Designing a minibinder for the pyrin domain of zebrafish caspase a

How do you grip a helical surface on which valines and leucines lie alongside charged and polar side chains? That is the problem posed by this site on the pyrin domain of caspase a from Danio rerio. A partner has to cover greasy surface without stranding polar groups away from water.

Here is the target: HLQDALSNIGADNLRRFQSRLGDRKQEPRVRKSTIEKLKDEIDLVDLLVNTFTSDAVSVTVDILRGIKCNAVAE

And here is our starting minibinder, 85 residues long: SLEALLRRLRRRLERQKRQGRRELARLVREHRRSRSRGDFPFEYSFLKLVFVALIRHTERRIRAVRAALHGGGAAAVAAALNNNN

Backbone model:
Amino acid sequence: HLQDALSNIGADNLRRFQSRLGDRKQEPRVRKSTIEKLKDEIDLVDLLVNTFTSDAVSVTVDILRGIKCNAVAE
Amino acid sequence: SLEALLRRLRRRLERQKRQGRRELARLVREHRRSRSRGDFPFEYSFLKLVFVALIRHTERRIRAVRAALHGGGAAAVAAALNNNN
């Protein structure tokens, strides 16, 4: 179930999410080396919650909207 | 006092948990409506995972605060004050 839900993101969208996460200029920042060590999307979710705590949802939404906007333009 | 700070932290965390559960319920309702329009269900699936993880993280902190209030010692206090544990 969980693996199926994560595969719906698509490998390209996950790569774009990770790139945008590492490129954020607002504190707290996540090092690209930390992002590269993530084994799967569940680890990414845990990273988001541990890093951003109560802001984890808003940060996720911001990044997803950026990916969606770029995907439409292409 | 430390006890007073821990009680305030527990109350704040319990409010955050209730708010997170309400927001998750709202997201599930919006997902059902979006599915009927043919929209982006994977975005809701990933965001739902983030909500669930946030709720679990908050619950772990509440347990640590309760342990600190009931004589759990310095380790429980450190866990209660550390967002990553």

All the structures are computed, and every effect on binding comes from calculation rather than experiment. Each mutant is built from, and compared with, the best design so far, which we call the reference.

1. We begin with p.His57Arg, in the binder's second helix, where the histidine rests against target Val49. The mutation is predicted to be harmless but no real gain, so the starting design remains the reference. Arginine keeps Val49 and reaches target Thr53, while binder Leu54 and Asn83 lose their contacts with those same residues, perhaps an even trade.

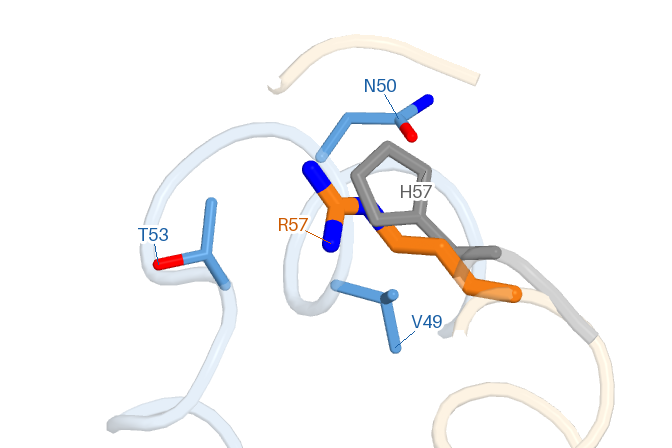
The site of p.His57Arg, with the old side chain gray, the new one orange, and target Val49, Asn50 and Thr53 blue. The close-ups each come from a single predicted structure, whose polar contacts are dashed; only those that persist from model to model count as bonds in the text.

2. In the same helix, p.Val50Ile enlarges a valine nestled against target Val45, Ala56 and Val57. This is predicted to weaken binding, and we keep the valine. Isoleucine adds target Leu48, but binder Leu47, Phe51 and Leu54 each lose a target valine. The extra bulk may prop the helix away from the surface.

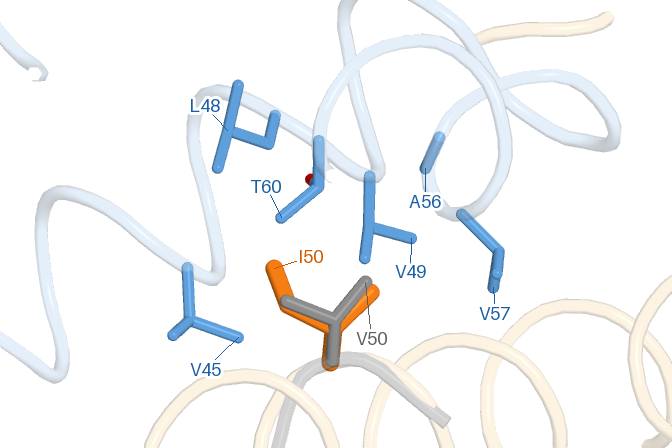
The p.Val50Ile mutation among target Val45, Leu48, Ala56 and Val57.

3. Next, p.Glu43Asp shortens a second-helix side chain that grazes target Leu64 and Lys68. Predicted binding hardly changes, and the reference stands. Aspartate settles against Leu64, and binder Ser45 gains a hydrogen bond to target Asn8. Either acid appears to fit.

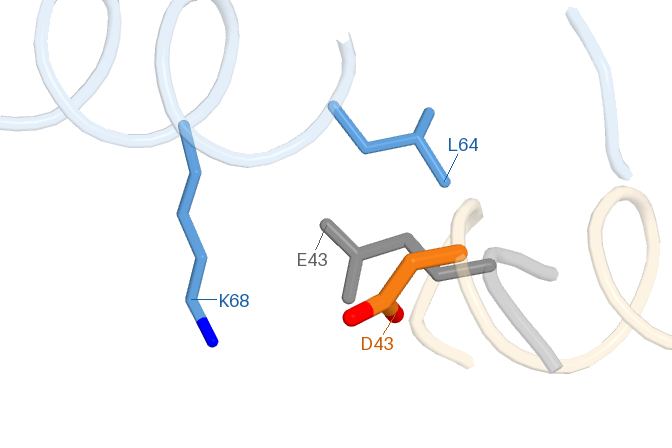
The p.Glu43Asp mutation beside target Leu64 and Lys68.

4. Now consider p.Phe40Asp + p.Leu49Ile + p.Ala53Thr + p.His57Asn, all in the second helix. Phe40 leans on target Lys68, Leu49 and Ala53 skim target Val45, and His57 meets target Val49, which Ala53 also brushes. The modelled interface deteriorates, and the set is dropped. Ile49, Thr53 and Asn57 all find target valines, but Asp40 has no lasting partner and binder Phe46 loses target Leu48. Those losses may outweigh the gains, though no single mutation can be blamed.

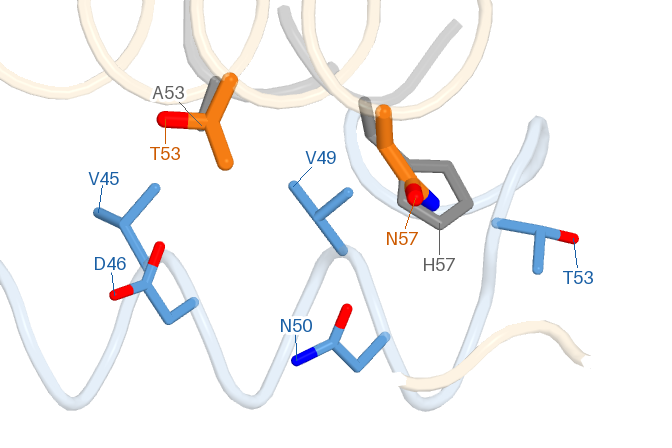
The p.Ala53Thr + p.His57Asn mutations with target Val45, Asp46, Val49, Asn50 and Thr53.

5. With p.Gly72Ala we move to a binder loop residue that has no sustained contact with the target. The mutant is expected to be a weaker binder, so glycine stays. Alanine makes no contact either; elsewhere, binder Asp39 gains a salt bridge to target Lys68, while binder Leu54 and Asn83 lose their holds. The loop may need glycine's backbone freedom, but the contacts give no clear explanation.

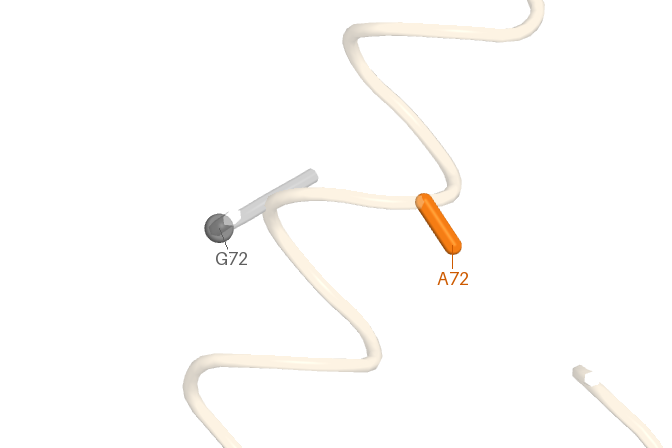
The site of p.Gly72Ala, with the old binder laid onto the new pose and no target residue near enough to draw.

6. Back in the second helix, p.Phe46Trp replaces a ring surrounded by target Phe17, Leu44, Val45, Leu48 and Thr60. It is predicted to destabilize the complex and is not kept. The mutant cannot be placed reliably on the target, so we have no contacts to read. Plausibly, the indole is too large for this hydrophobic pocket.

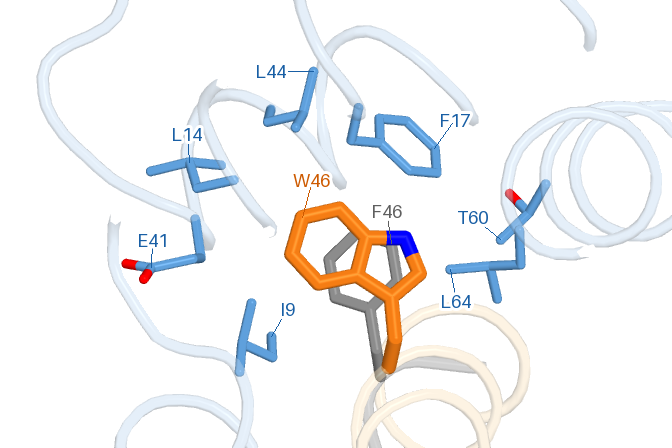
The p.Phe46Trp mutation with target Ile9, Leu14, Phe17, Leu44 and Thr60.

7. Take p.His31Gly + p.Arg37Glu + p.Leu49Arg + p.His57Arg. His31, in the first helix, and Arg37, in the second, have no regular target partners; Leu49 grazes target Val45, and His57 touches target Val49. The modelled interface improves greatly, and this mutant becomes the reference. Arg49 lies along target Glu41 and forms a salt bridge with it, while Arg57 retains Val49. It is tempting to credit the bridge, but four mutations arrive together, and we know only that p.His57Arg does little alone.

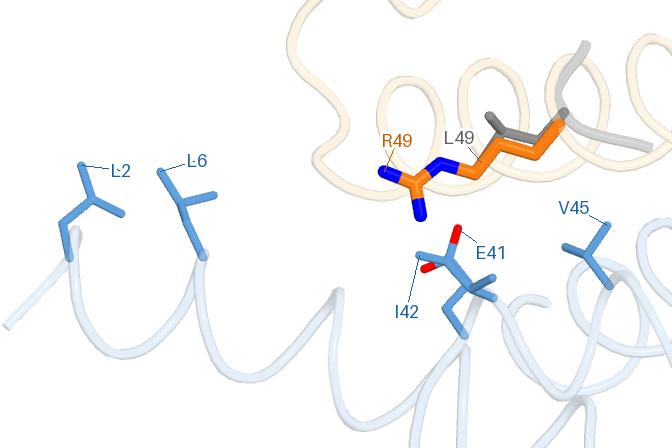
The p.Leu49Arg mutation near target Glu41, Ile42 and Val45.

8. The mutation p.Arg49Ser replaces that arginine, the partner of target Glu41. It is predicted to be harmless, though without a gain the reference keeps Arg49. Serine touches target Val45, and the salt bridge is gone. So the bridge seems dispensable. The preceding gain might instead reflect removing the leucine, or the accompanying mutations.

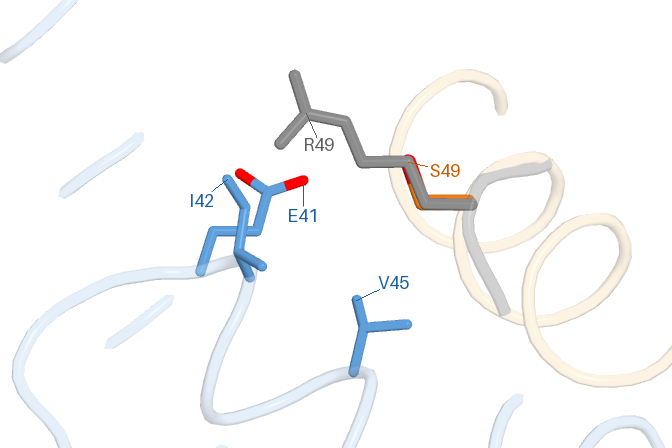
The p.Arg49Ser mutation beside target Glu41, Ile42 and Val45.

9. We turn to p.Phe46Tyr + p.Arg49Val + p.Leu54Phe + p.Asn84His. Phe46 fills its pocket, Arg49 pairs with target Glu41, Leu54 covers target Val49, and the loop residue Asn84 has no settled contact. This is expected to be a far weaker binder, and we discard it. No trustworthy bound arrangement emerges. Burying a tyrosine hydroxyl among hydrocarbons could be costly, but that effect is not isolated here.

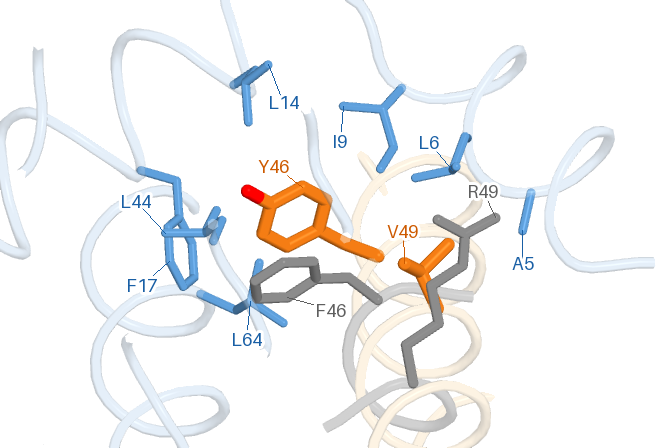
The p.Phe46Tyr + p.Arg49Val mutations with target Ile9, Leu14, Phe17, Leu44 and Leu64.

10. In p.Phe42Leu, the outgoing second-helix ring touches target Asn13 and Leu64. The modelled interface holds level, and Phe42 stays. Leucine lies instead against target Ala5, Leu6, Asn8 and Ile9, and binder Ser45 hydrogen-bonds to the backbone of Leu6. This part of the target apparently offers more than one resting place for a hydrophobic side chain.

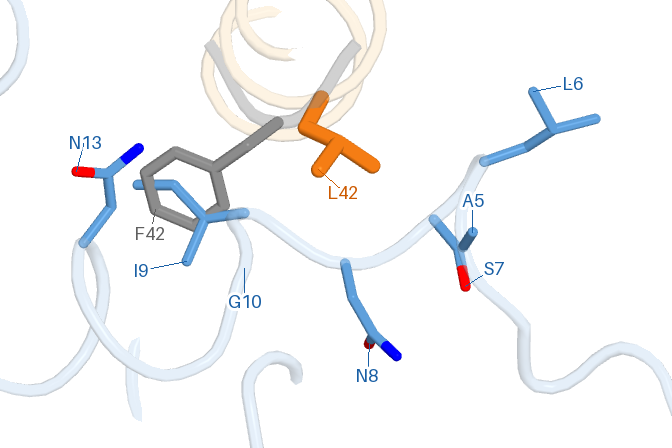
The p.Phe42Leu mutation with target Ala5, Leu6, Asn8, Ile9 and Asn13.

11. Our next mutant is p.Arg26Asp + p.Arg49His + p.Leu54Ile + p.Arg57Asp. Arg26, in the first helix, sits near the like charge of target Arg65; Arg49 bridges to target Glu41; Leu54 and Arg57 share target Val49. The combination is predicted to be harmful and is left behind. Asp26 only brushes Arg65, His49 hydrogen-bonds to Glu41, and Ile54 and Asp57 retain Val49. Binder Glu23 even gains a salt bridge to Arg65, so the contacts do not account for the decline.

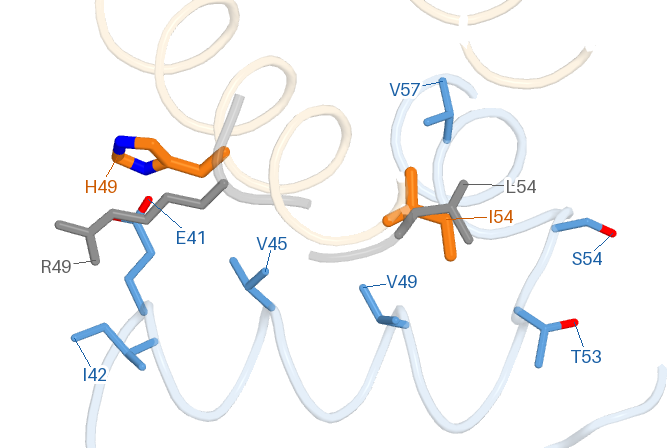
The p.Leu54Ile + p.Arg49His mutations with target Glu41, Val45, Val49 and Thr53.

12. In the first helix, p.Gln16Glu puts a charge on a side chain that just reaches target Ser54. It is predicted to strengthen binding slightly, giving us a new reference. Glu16 rests against Ser54 and hydrogen-bonds to it, and binder Leu54 now touches that serine too. A carboxylate is a better hydrogen-bond acceptor than an amide, which may explain the small gain.

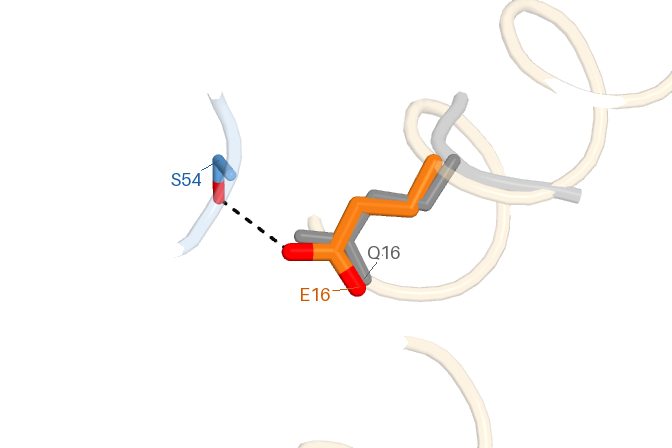
The p.Gln16Glu mutation beside target Ser54.

13. Far along the second helix, p.His70Asn changes a residue with no persistent target contact. Expected binding is about the same, so we keep the reference. Asparagine also stays clear of the target, which probably explains the indifference.

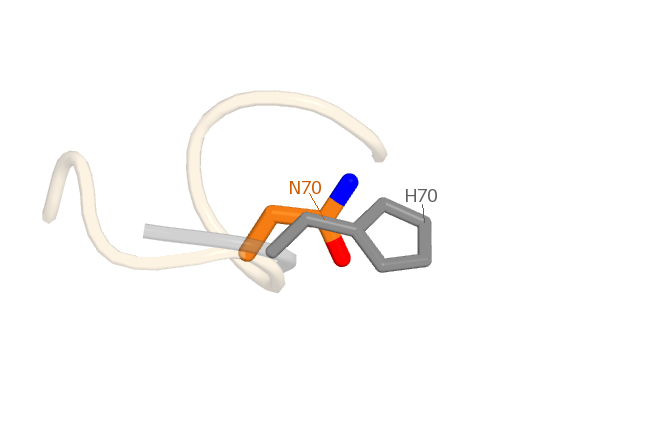
The site of p.His70Asn, with the old binder overlaid on the new pose and no target residue near enough to draw.

14. Now comes p.Phe42Ile + p.Glu43Leu + p.Val50Trp + p.Arg57Tyr. In the reference, Phe42 meets target Asn13 and Leu14, Glu43 meets target Leu64, Val50 sits among target Val45, Ala56 and Val57, and Arg57 touches target Val49. The set is predicted to destabilize the complex severely and is rejected. Its placement is too uncertain to yield contacts. Crowding by Trp50 is a reasonable suspect, since even isoleucine is unfavorable there, but the other mutations may contribute.

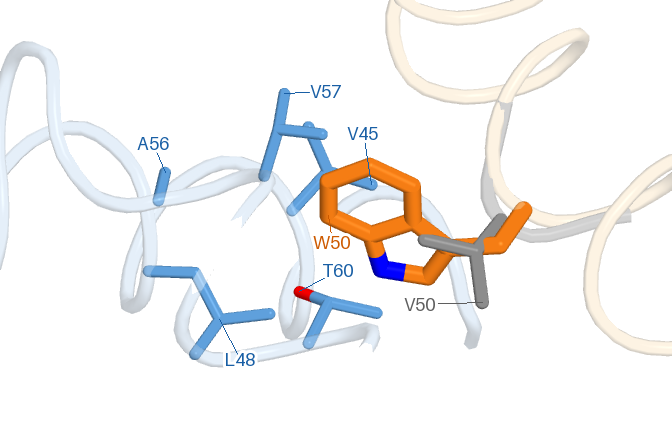
The p.Val50Trp mutation, with the old binder laid onto the new pose, among target Val45, Leu48, Ala56, Val57 and Thr60.

15. With p.Pro41Val we replace a second-helix proline that has no steady partner on the target. The mutation is predicted to be helpful, and it joins the reference. Valine has no such partner either, so contacts cannot tell us why. Proline lacks the backbone NH used in helical hydrogen bonds, and replacing it may steady the stretch carrying binder Phe42 and Phe46.

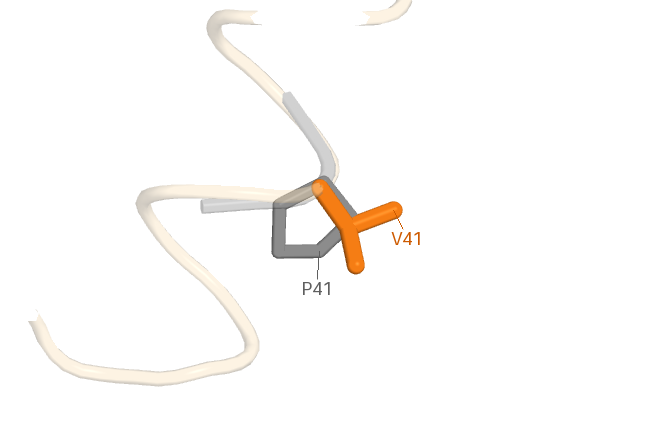
The site of p.Pro41Val, with no target residue close enough to draw.

16. Consider p.Gln19Glu + p.Glu23Ile + p.Leu54Phe + p.Asn84His. In the first helix, Gln19 skims target Ser54 and Ser58, and Glu23 lies against target Val57 and Val61. Leu54 touches target Val49 and Ser54, while Asn84 is unengaged. The modelled interface deteriorates sharply, and the reference stands. Phe54 shifts to target Thr53, Ser54 and Val57, and binder Glu16 loses its hydrogen bond. Glu19 and Ile23 make little or no contact, although His84 gains a backbone hydrogen bond with target Asn50. The larger ring may displace Glu16, but the first-helix mutations could also be responsible.

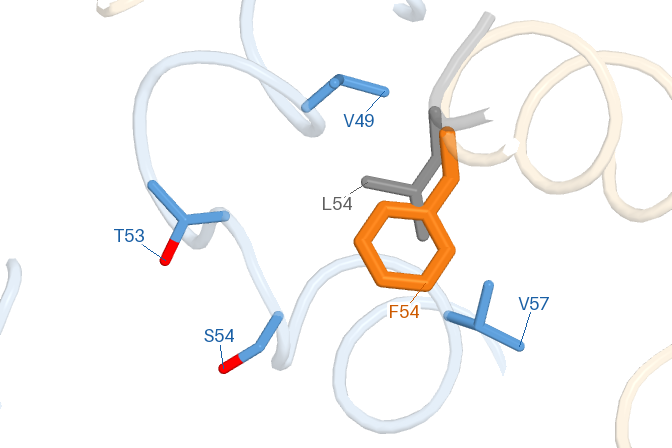
The p.Leu54Phe mutation with target Val49, Thr53, Ser54 and Val57.

The best design is therefore mutant 15, carrying p.Gln16Glu + p.His31Gly + p.Arg37Glu + p.Pro41Val + p.Leu49Arg + p.His57Arg. It is expected to be a far stronger binder than the starting design, and its interface is modelled with confidence.

Its sequence is: SLEALLRRLRRRLEREKRQGRRELARLVREGRRSRSEGDFVFEYSFLKRVFVALIRRTERRIRAVRAALHGGGAAAVAAALNNNN

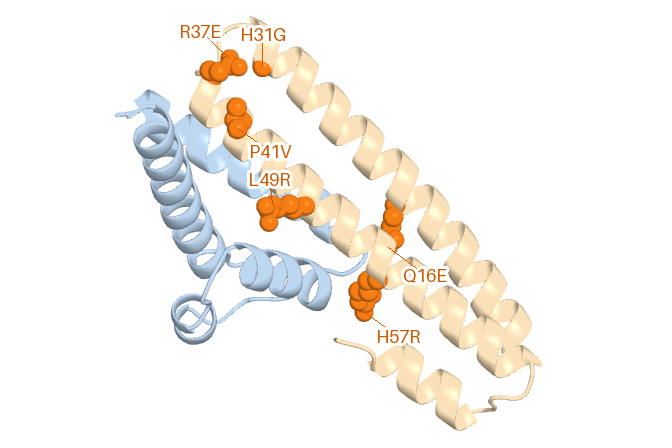
The whole final complex, with the target pale blue, the binder pale orange, and side chains that differ from the start as orange spheres.

So what does this target want? The predictions favor a closely fitted hydrophobic face on the binder's second helix. Phe46 occupies the pocket lined by target Phe17, Leu44, Val45, Leu48 and Thr60, a compact Val50 sits beside it, and Leu47, Phe51 and Leu54 cover the target's valines. Avoid enlarging binder positions 46 and 50. Be wary of phenylalanine at 54 too, although it appears only in combinations, always with p.Asn84His.

Around that core, the predictions slightly favor glutamate at binder position 16, facing target Ser54, and they tolerate leucine at 42, aspartate at 43, serine or arginine at 49, and histidine or arginine at 57. Binder Glu30 and Arg49 form salt bridges with target Arg65 and Glu41, respectively, though the latter bridge appears optional. Residues without target contacts matter as well: the predictions prefer valine to proline at helical position 41, and glycine to alanine at loop position 72.